A tryptophan, exposed on a strand among several tyrosines, was the most distinctive residue of the site examined on dynein axonemal light chain 1. A helical minibinder of 63 residues was modeled against this surface.

Target sequence: MSKGTTIKDAIAKWEAKEGKKAAEATEIKLYAQYPPVEKMDASLSTLTACTKLSLSTNCIEKIANLNGLKNLKILSLGRNNIKNLNGLEAVSDTLEELWISYNLIEKLKGIGVLKKLKVLYMSNNQVKVWDEFQKLYELPLLEDLLFVGNPLEETQTAAGTWRDEATKRLPKLKKLDGVPVVKEEEEEQEEEG

Starting binder: MKERVKKIAKKFFKKTNDKIFKELLRDVIEKPGSSYLYRKLQIFLKESIEDPIAQEAKKELKK

The predicted pose of the binder on its target:
């Protein structure tokens, strides 16, 4: 028995609250619905002007129906039940930021299609092994990564190796877990402390 | 600084009903000198744009 708020209904509520047509809006917030959204249904494809969409704090399991979001640059799916990245290919031409922290992602198959992605927030997921982490190298523009709270990070942090091992594998990364990545030459001054 | 962070964390521990936020605040209260736990809290607050209590906490921690 499905009890979640539908995307269609969430959009209707947003339009009533904002006094705007969703199809013409550039920023649309559908987070924290009650009851939580469970499915990304076809009504999402009507959001053709949207550049920033939030569906965070719902109960979504599968990414779907993003084909019509031809201008989407920022997608927030944090605090859902998402297990994989299938479905993101629909916005691969434009997506610059993906916020997907607090989900159930273990495998990063398909991440490399996001050729424009500069920011990836995926803290508190279920990535356990370096072979999956290494797939982030397929992202040519990735600069800012949140990964803290994945099992891989926790194991490596306990061993004192997280930042060194992660930054070796992603040499173009500029920020990791909120802290700038320091080049070897600049690091010399900081190690005195 | 540790005392300021601990006081702010205690304030918001009482205000929030969010289980994740409460847990992070408790961790900081118990180990207020841990830069790792503080960083985890800061990351949570950065990403909690939908929660006005979290956004209030973010503003107070900035200074």
């Amino acid at each position: 028995m499905s009890k979640g708020t539908t995307i269609k209904d969430a959009i209707a509520k947003w339009e009533a609250k904002e006094g705007k047509k969703a199809a013409e809006a550039t920023e649309i917030k559908l987070y924290a619905q009650y009851p939580p959204v469970e499915k990304m249904d076809a009504s999402l494809s009507t959001l053709t002007a949207c550049t920033k969409l939030s569906l965070s704090t719902n109960c979504i399991e599968k990414i779907a129906n993003l084909n019509g979001l031809k201008n989407l640059k920022i997608l927030s799916l944090g605090r859902n039940n998402i297990k994989n990245l299938n479905g993101l290919e629909a916005v691969s031409d434009t997506l610059e930021e993906l916020w997907i922290s607090y989900n159930l992602i273990e495998k990063l198959k398909g991440i490399g299609v996001l050729k424009k992605l500069k920011v990836l927030y995926m803290s508190n997921n279920q990535v356990k092994v370096w072979d999956e982490f290494q797939k982030l190298y397929e992202l040519p523009l990735l600069e800012d990564l949140l990964f803290v709270g994945n099992p891989l990070e926790e194991t490596q942090t306990a061993a004192g190796t997280w930042r060194d091992e992660a930054t070796k594998r992603l040499p173009k990364l500029k920020k990791l877990d909120g802290v700038p990545v320091v080049k070897e030459e600049e690091e010399e001054q900081e190690e005195e402390g | 600084m540790k005392e300021r962070v601990k006081k702010i964390a205690k304030k918001f521990f009482k205000k929030t009903n969010d289980k994740i936020f409460k847990e992070l605040l408790r961790d900081v209260i118990e180990k207020p000198g841990s830069s790792y736990l503080y960083r985890k809290l800061q990351i949570f607050l950065k990403e909690s744009i939908e929660d006005p209590i979290a956004q209030e906490a973010k503003k107070e921690l900035k200074k």

All structures here were computed, and the effects on binding are estimates drawn from them that no experiment has checked. Each mutant was made from, and compared with, the best design so far, called the reference.

At the start, the binder's third helix supplied most of the contacts, lying across target Tyr121, Leu146 and Val148. To one side, binder Asp18 formed a salt bridge with target Arg79, and binder Ile20 and Phe44 rested against target Tyr102.

## Mutant 1: Gln42Gly

Gln42, in the binder's third helix, had no lasting contact with the target. With glycine there, predicted affinity fell sharply, and the binder could not be placed reliably. Glycine favors a flexible backbone, so it may have destabilized the helix that presented most of the interface.

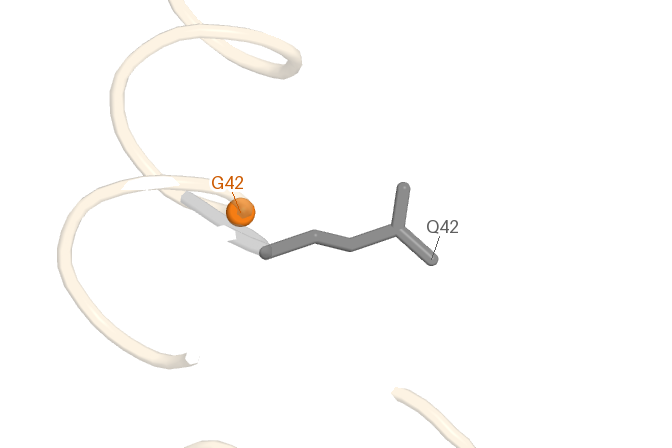
Gln42Gly, with no target residue near enough to draw; close-ups show old side chains in gray, new ones in orange and target residues in blue. Here and below, any dashes link polar atoms that lie close in one sampled model; the description keeps to bonds found in a majority of the models.

## Mutant 2: Tyr36Phe and Lys40Glu

On the third helix, Tyr36 lay against target Val148 and Thr157 and hydrogen-bonded to Glu153, while binder Lys40 also touched Val148. The mutant ranked far lower and had no dependable pose. Losing the tyrosine hydroxyl, or adding negative charge near an acidic part of the target, could each have been responsible.

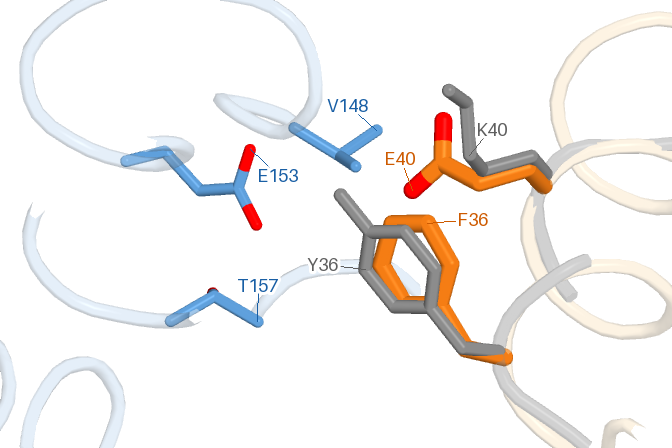
Tyr36Phe and Lys40Glu overlaid on the earlier pose, with target Val148, Glu153 and Thr157.

## Mutant 3: Lys31Asn and Lys58Arg

Neither binder Lys31, in a loop, nor Lys58, in the fourth helix, engaged the target steadily. Replacing both gave a much poorer predicted binder. The new residues made no steady contacts either, so the interface offered no explanation.

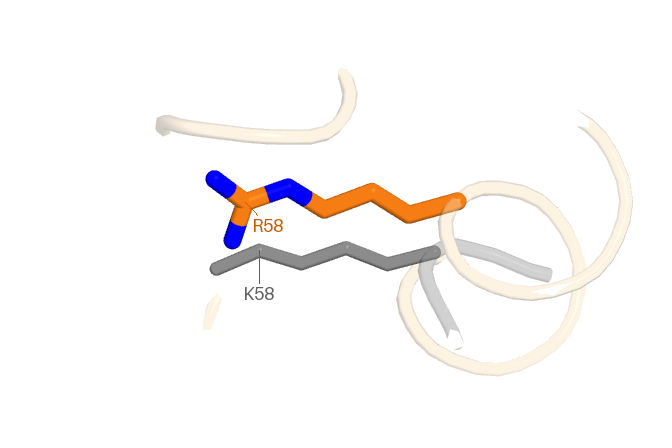
Lys58Arg, with no target residue in drawing range.

## Mutant 4: Glu50Val

Glu50, in the loop after the third helix, touched target Tyr31 and hydrogen-bonded to Thr57. Predicted binding was greatly reduced by valine, and the model settled on no clear arrangement. A valine side chain cannot accept hydrogen bonds, which suggested that this edge of the site needed a polar partner.

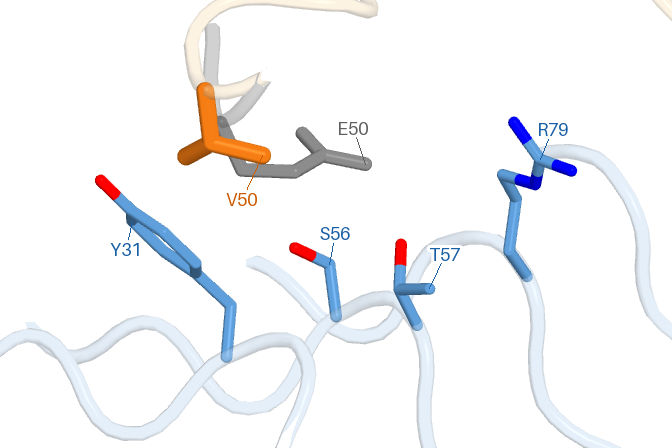
Glu50Val overlaid on the earlier pose, with target Tyr31, Ser56, Thr57 and Arg79.

## Mutant 5: Lys2Ser and Arg39Leu

Lys2, in the first helix, had no steady partner, and Arg39, in the third, only grazed target Asp177 and Val179. This mutant ranked higher and became the reference, carrying both changes forward. Ser2 stayed out of the interface, and Leu39 brushed the same two target residues. Leucine may have suited the neighboring nonpolar patch, but neither change was tested alone.

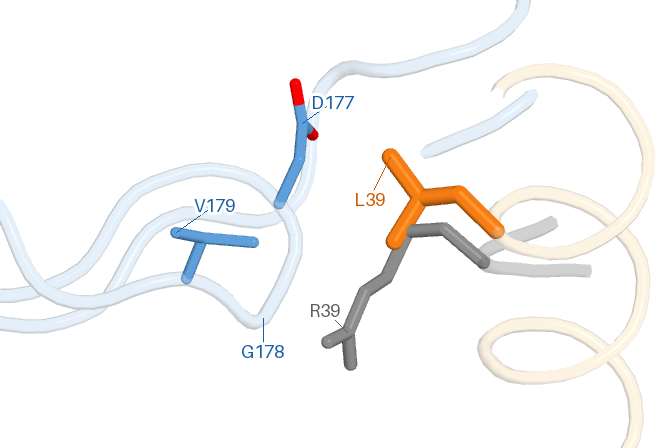
Arg39Leu beside target Asp177, Gly178 and Val179.

## Mutant 6: Ile43Val

Ile43 sat midway along the third helix, against target Leu146, Val148 and Asp177. Predicted affinity rose with valine, and this mutant became the reference. Val43 kept the same partners, while binder Glu50 gained a hydrogen bond to target Ser54. A side chain shorter by one carbon probably let the helix seat more comfortably.

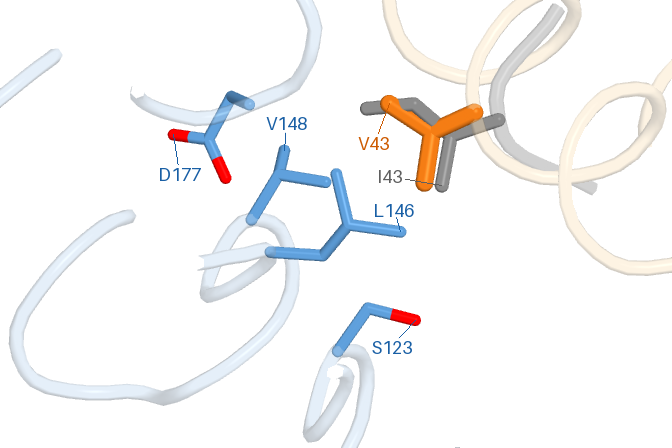
Ile43Val with target Ser123, Leu146, Val148 and Asp177.

## Mutant 7: Leu24Phe and Val43Met

Leu24, in the second helix, scarcely reached target Tyr102, whereas Val43 nestled against target Leu146, Val148 and Asp177. The result was a far poorer predicted binder, of uncertain placement. Methionine may have overfilled the space that suited valine, although the bulkier Phe24 could also have interfered.

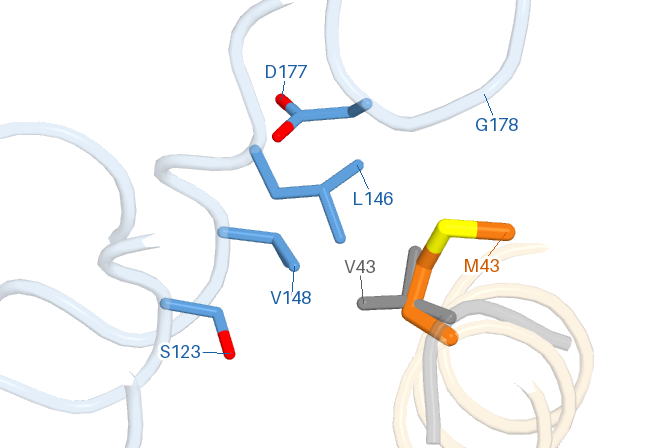
Val43Met with target Ser123, Leu146, Val148 and Asp177.

## Mutant 8: Asp51Ser

Asp51, a binder loop residue, made no persistent target contact. Predicted binding was essentially unchanged, and the reference was kept. Ser51 found no partner either, and binder Phe44 lost its contact with target Arg79, apparently at little cost.

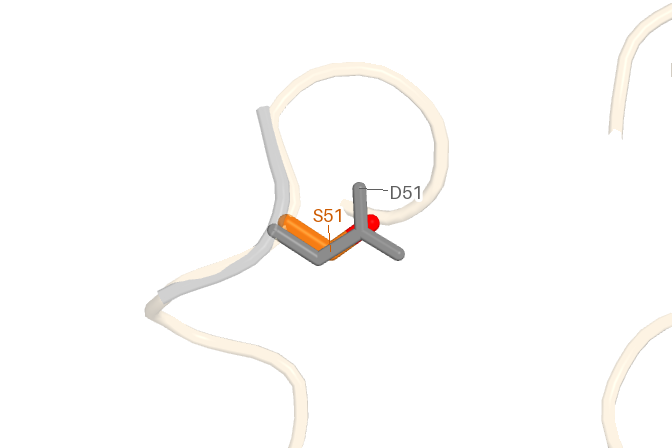
Asp51Ser, with no target residue close enough to show.

## Mutant 9: Leu39Phe

In the reference, Leu39 had come to rest against target Asp177. Phenylalanine made predicted affinity fall steeply, and no trustworthy pose emerged. The rigid ring probably fitted poorly where the more flexible arginine and the smaller leucine had both been accommodated.

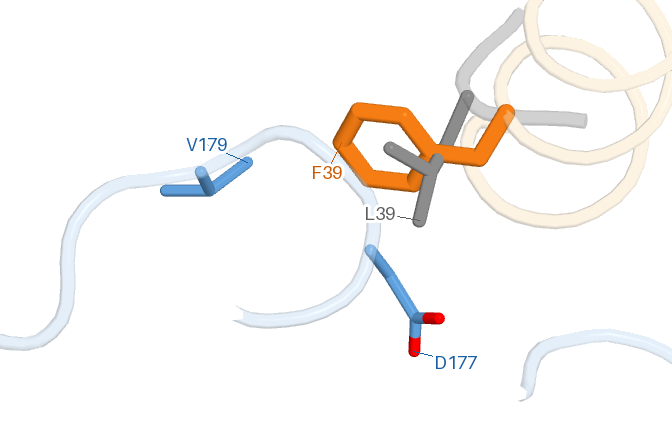
Leu39Phe beside target Asp177 and Val179.

## Mutant 10: Leu24Tyr and Glu47Trp

Leu24 lightly touched target Tyr102. Glu47, on the third helix, hydrogen-bonded to target Ser101 and Ser123 and lay against Tyr121 and Leu146. The double mutant ranked far lower, with no convincing bound arrangement. Tryptophan would have replaced a carboxylate suited to the serine hydroxyls with a large ring, a plausible cause, though the effect of Tyr24 could not be separated.

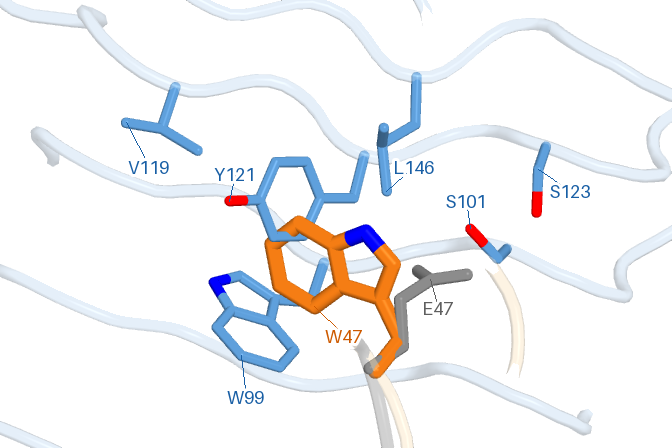
Glu47Trp overlaid on the earlier pose, with target Trp99, Ser101, Tyr121, Ser123 and Leu146.

## Mutant 11: Lys46Ile and Ile49Glu

Lys46, on the third helix, lay along target Tyr121 and Leu146, near the like charge of Lys175. Binder Ile49, in the following loop, touched target Trp99. The mutant ranked about level with the reference and was not adopted.

Ile46 kept the packing, and Glu49 added a salt bridge to target Lys52 while still touching Trp99. Binder Glu47, however, lost contact with target Tyr121. Better charge pairing may have been offset by small losses in packing.

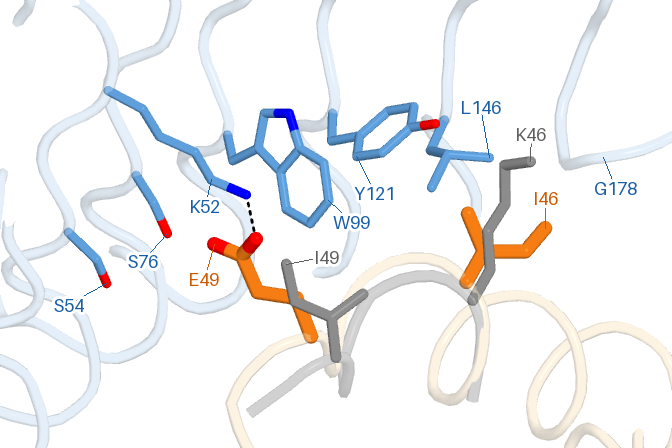
Lys46Ile and Ile49Glu with target Lys52, Trp99, Tyr121 and Leu146.

## Mutant 12: Asn17Asp and Ile20Leu

Loop residue Asn17 had no regular partner, and Ile20, in the second helix, leaned on target Arg79 and Tyr102. Predicted binding was reduced. Leu20 kept both neighbors, but binder Val43 parted from target Asp177, binder Phe44 from target Arg79, and binder Glu47 lost its hydrogen bond to target Ser123. These scattered losses suggested a shift of the whole binder, which either change might have caused.

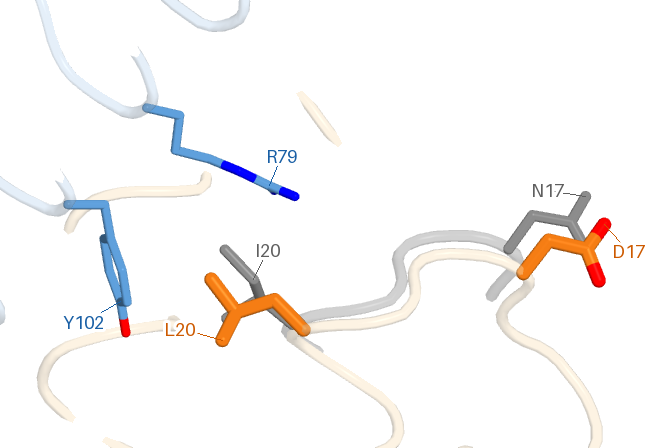
Ile20Leu and Asn17Asp with target Arg79 and Tyr102.

## Mutant 13: Ile49Glu

Ile49, the binder's contact with target Trp99, was now replaced alone. The mutant was a poorer predicted binder. This time Glu49 touched target Tyr31 and hydrogen-bonded to Ser54, with neither the Trp99 contact nor the Lys52 salt bridge. Binder Val43, Phe44 and Glu47 lost the same contacts as in mutant 12. The way glutamate settled here seemed to depend on the residue at binder position 46.

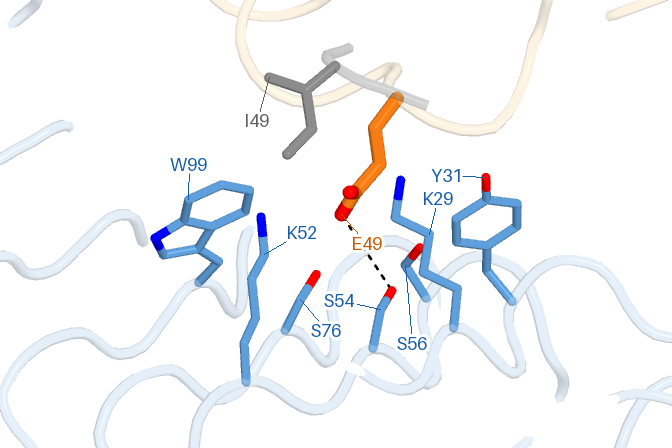
Ile49Glu with target Tyr31, Lys52, Ser54 and Trp99.

## Mutant 14: Lys46Ile

Lys46, against target Tyr121 and Leu146 and close to Lys175, was also replaced alone. Predicted affinity held about steady, and the reference stood. Ile46 preserved the packing, while binder Glu47 again lost target Tyr121. Removing the like charge brought no net gain, though comparison of mutants 11 and 13 suggested that Ile46 cushioned the cost of Glu49.

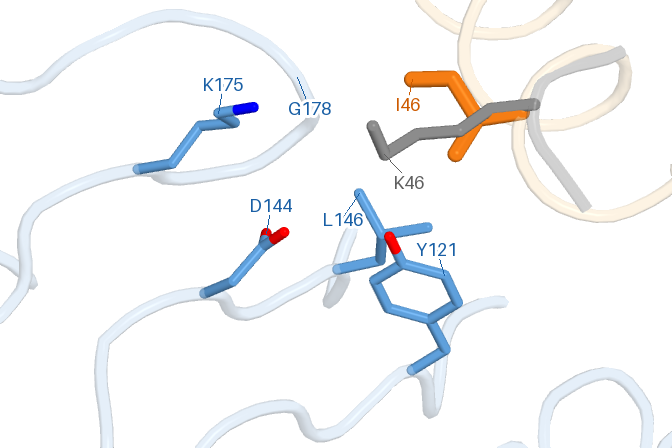
Lys46Ile with target Tyr121, Asp144, Leu146 and Lys175.

## Mutant 15: Ser48Glu

Ser48, just past the third helix, had no stable contact with the target. The glutamate mutant ranked far lower. Yet Glu48 touched target Tyr31 and Trp99, formed a salt bridge with Lys52 and hydrogen-bonded to Ser54, and binder Glu50 reached target Ala32. Meanwhile, binder Ile20, Val43 and Lys46 drew away from target Arg79, Asp177 and Lys175, respectively. The new loop contacts may have come at the price of tilting the binder off its main footing.

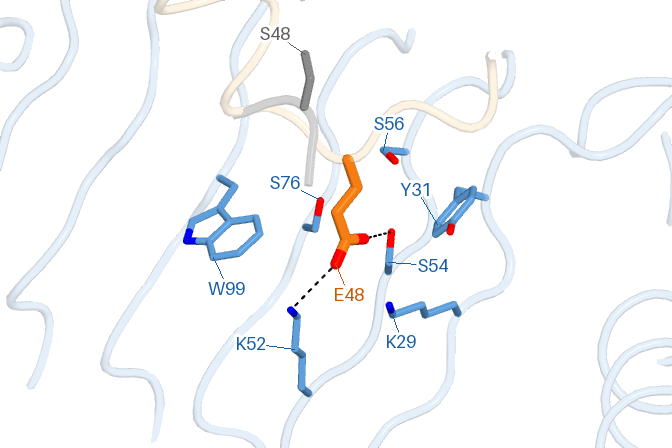
Ser48Glu with target Tyr31, Lys52, Ser54 and Trp99.

## The final design

Mutant 6 was the best design overall. It carried Lys2Ser, Arg39Leu and Ile43Val, ranked far higher than the start, and had a confidently predicted interface.

Final binder: MSERVKKIAKKFFKKTNDKIFKELLRDVIEKPGSSYLYLKLQVFLKESIEDPIAQEAKKELKK

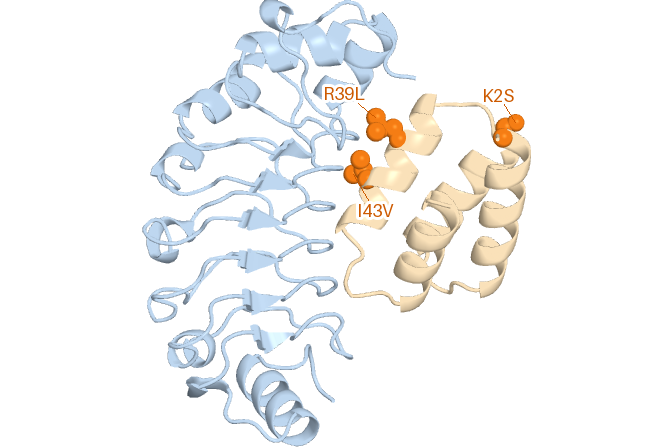
The final complex, with the target in pale blue, the binder in pale orange and the side chains that differ from the start as orange spheres.

The predictions favored an intact third helix seated closely over target Leu146, Val148 and Asp177, with a small branched valine at binder position 43 and leucine rather than phenylalanine at 39. Polar groups flanked this center: binder Tyr36 bonded to target Glu153, binder Glu47 to target Ser101 and Ser123, and binder Glu50 to target Ser54 and Ser56. Of these, only Glu50 was tested alone.

Binder Asp18, Ile20 and Phe44 supplied an acid and nonpolar cover for the patch formed by target Arg79 and Tyr102. Binder position 46 accepted either lysine or isoleucine against target Tyr121, and with lysine there, position 49 did better as isoleucine against target Trp99 than as glutamate.

The predictions disfavored glycine at binder position 42, valine at 50 and glutamate at 48. Less certainly, because they came in pairs, they also went against bulkier residues at 24, 43 and 47, and the changes tried at 17, 20, 31, 36, 40 and 58. Overall, they favored preserving the fit of the central helix over adding contacts at its edge.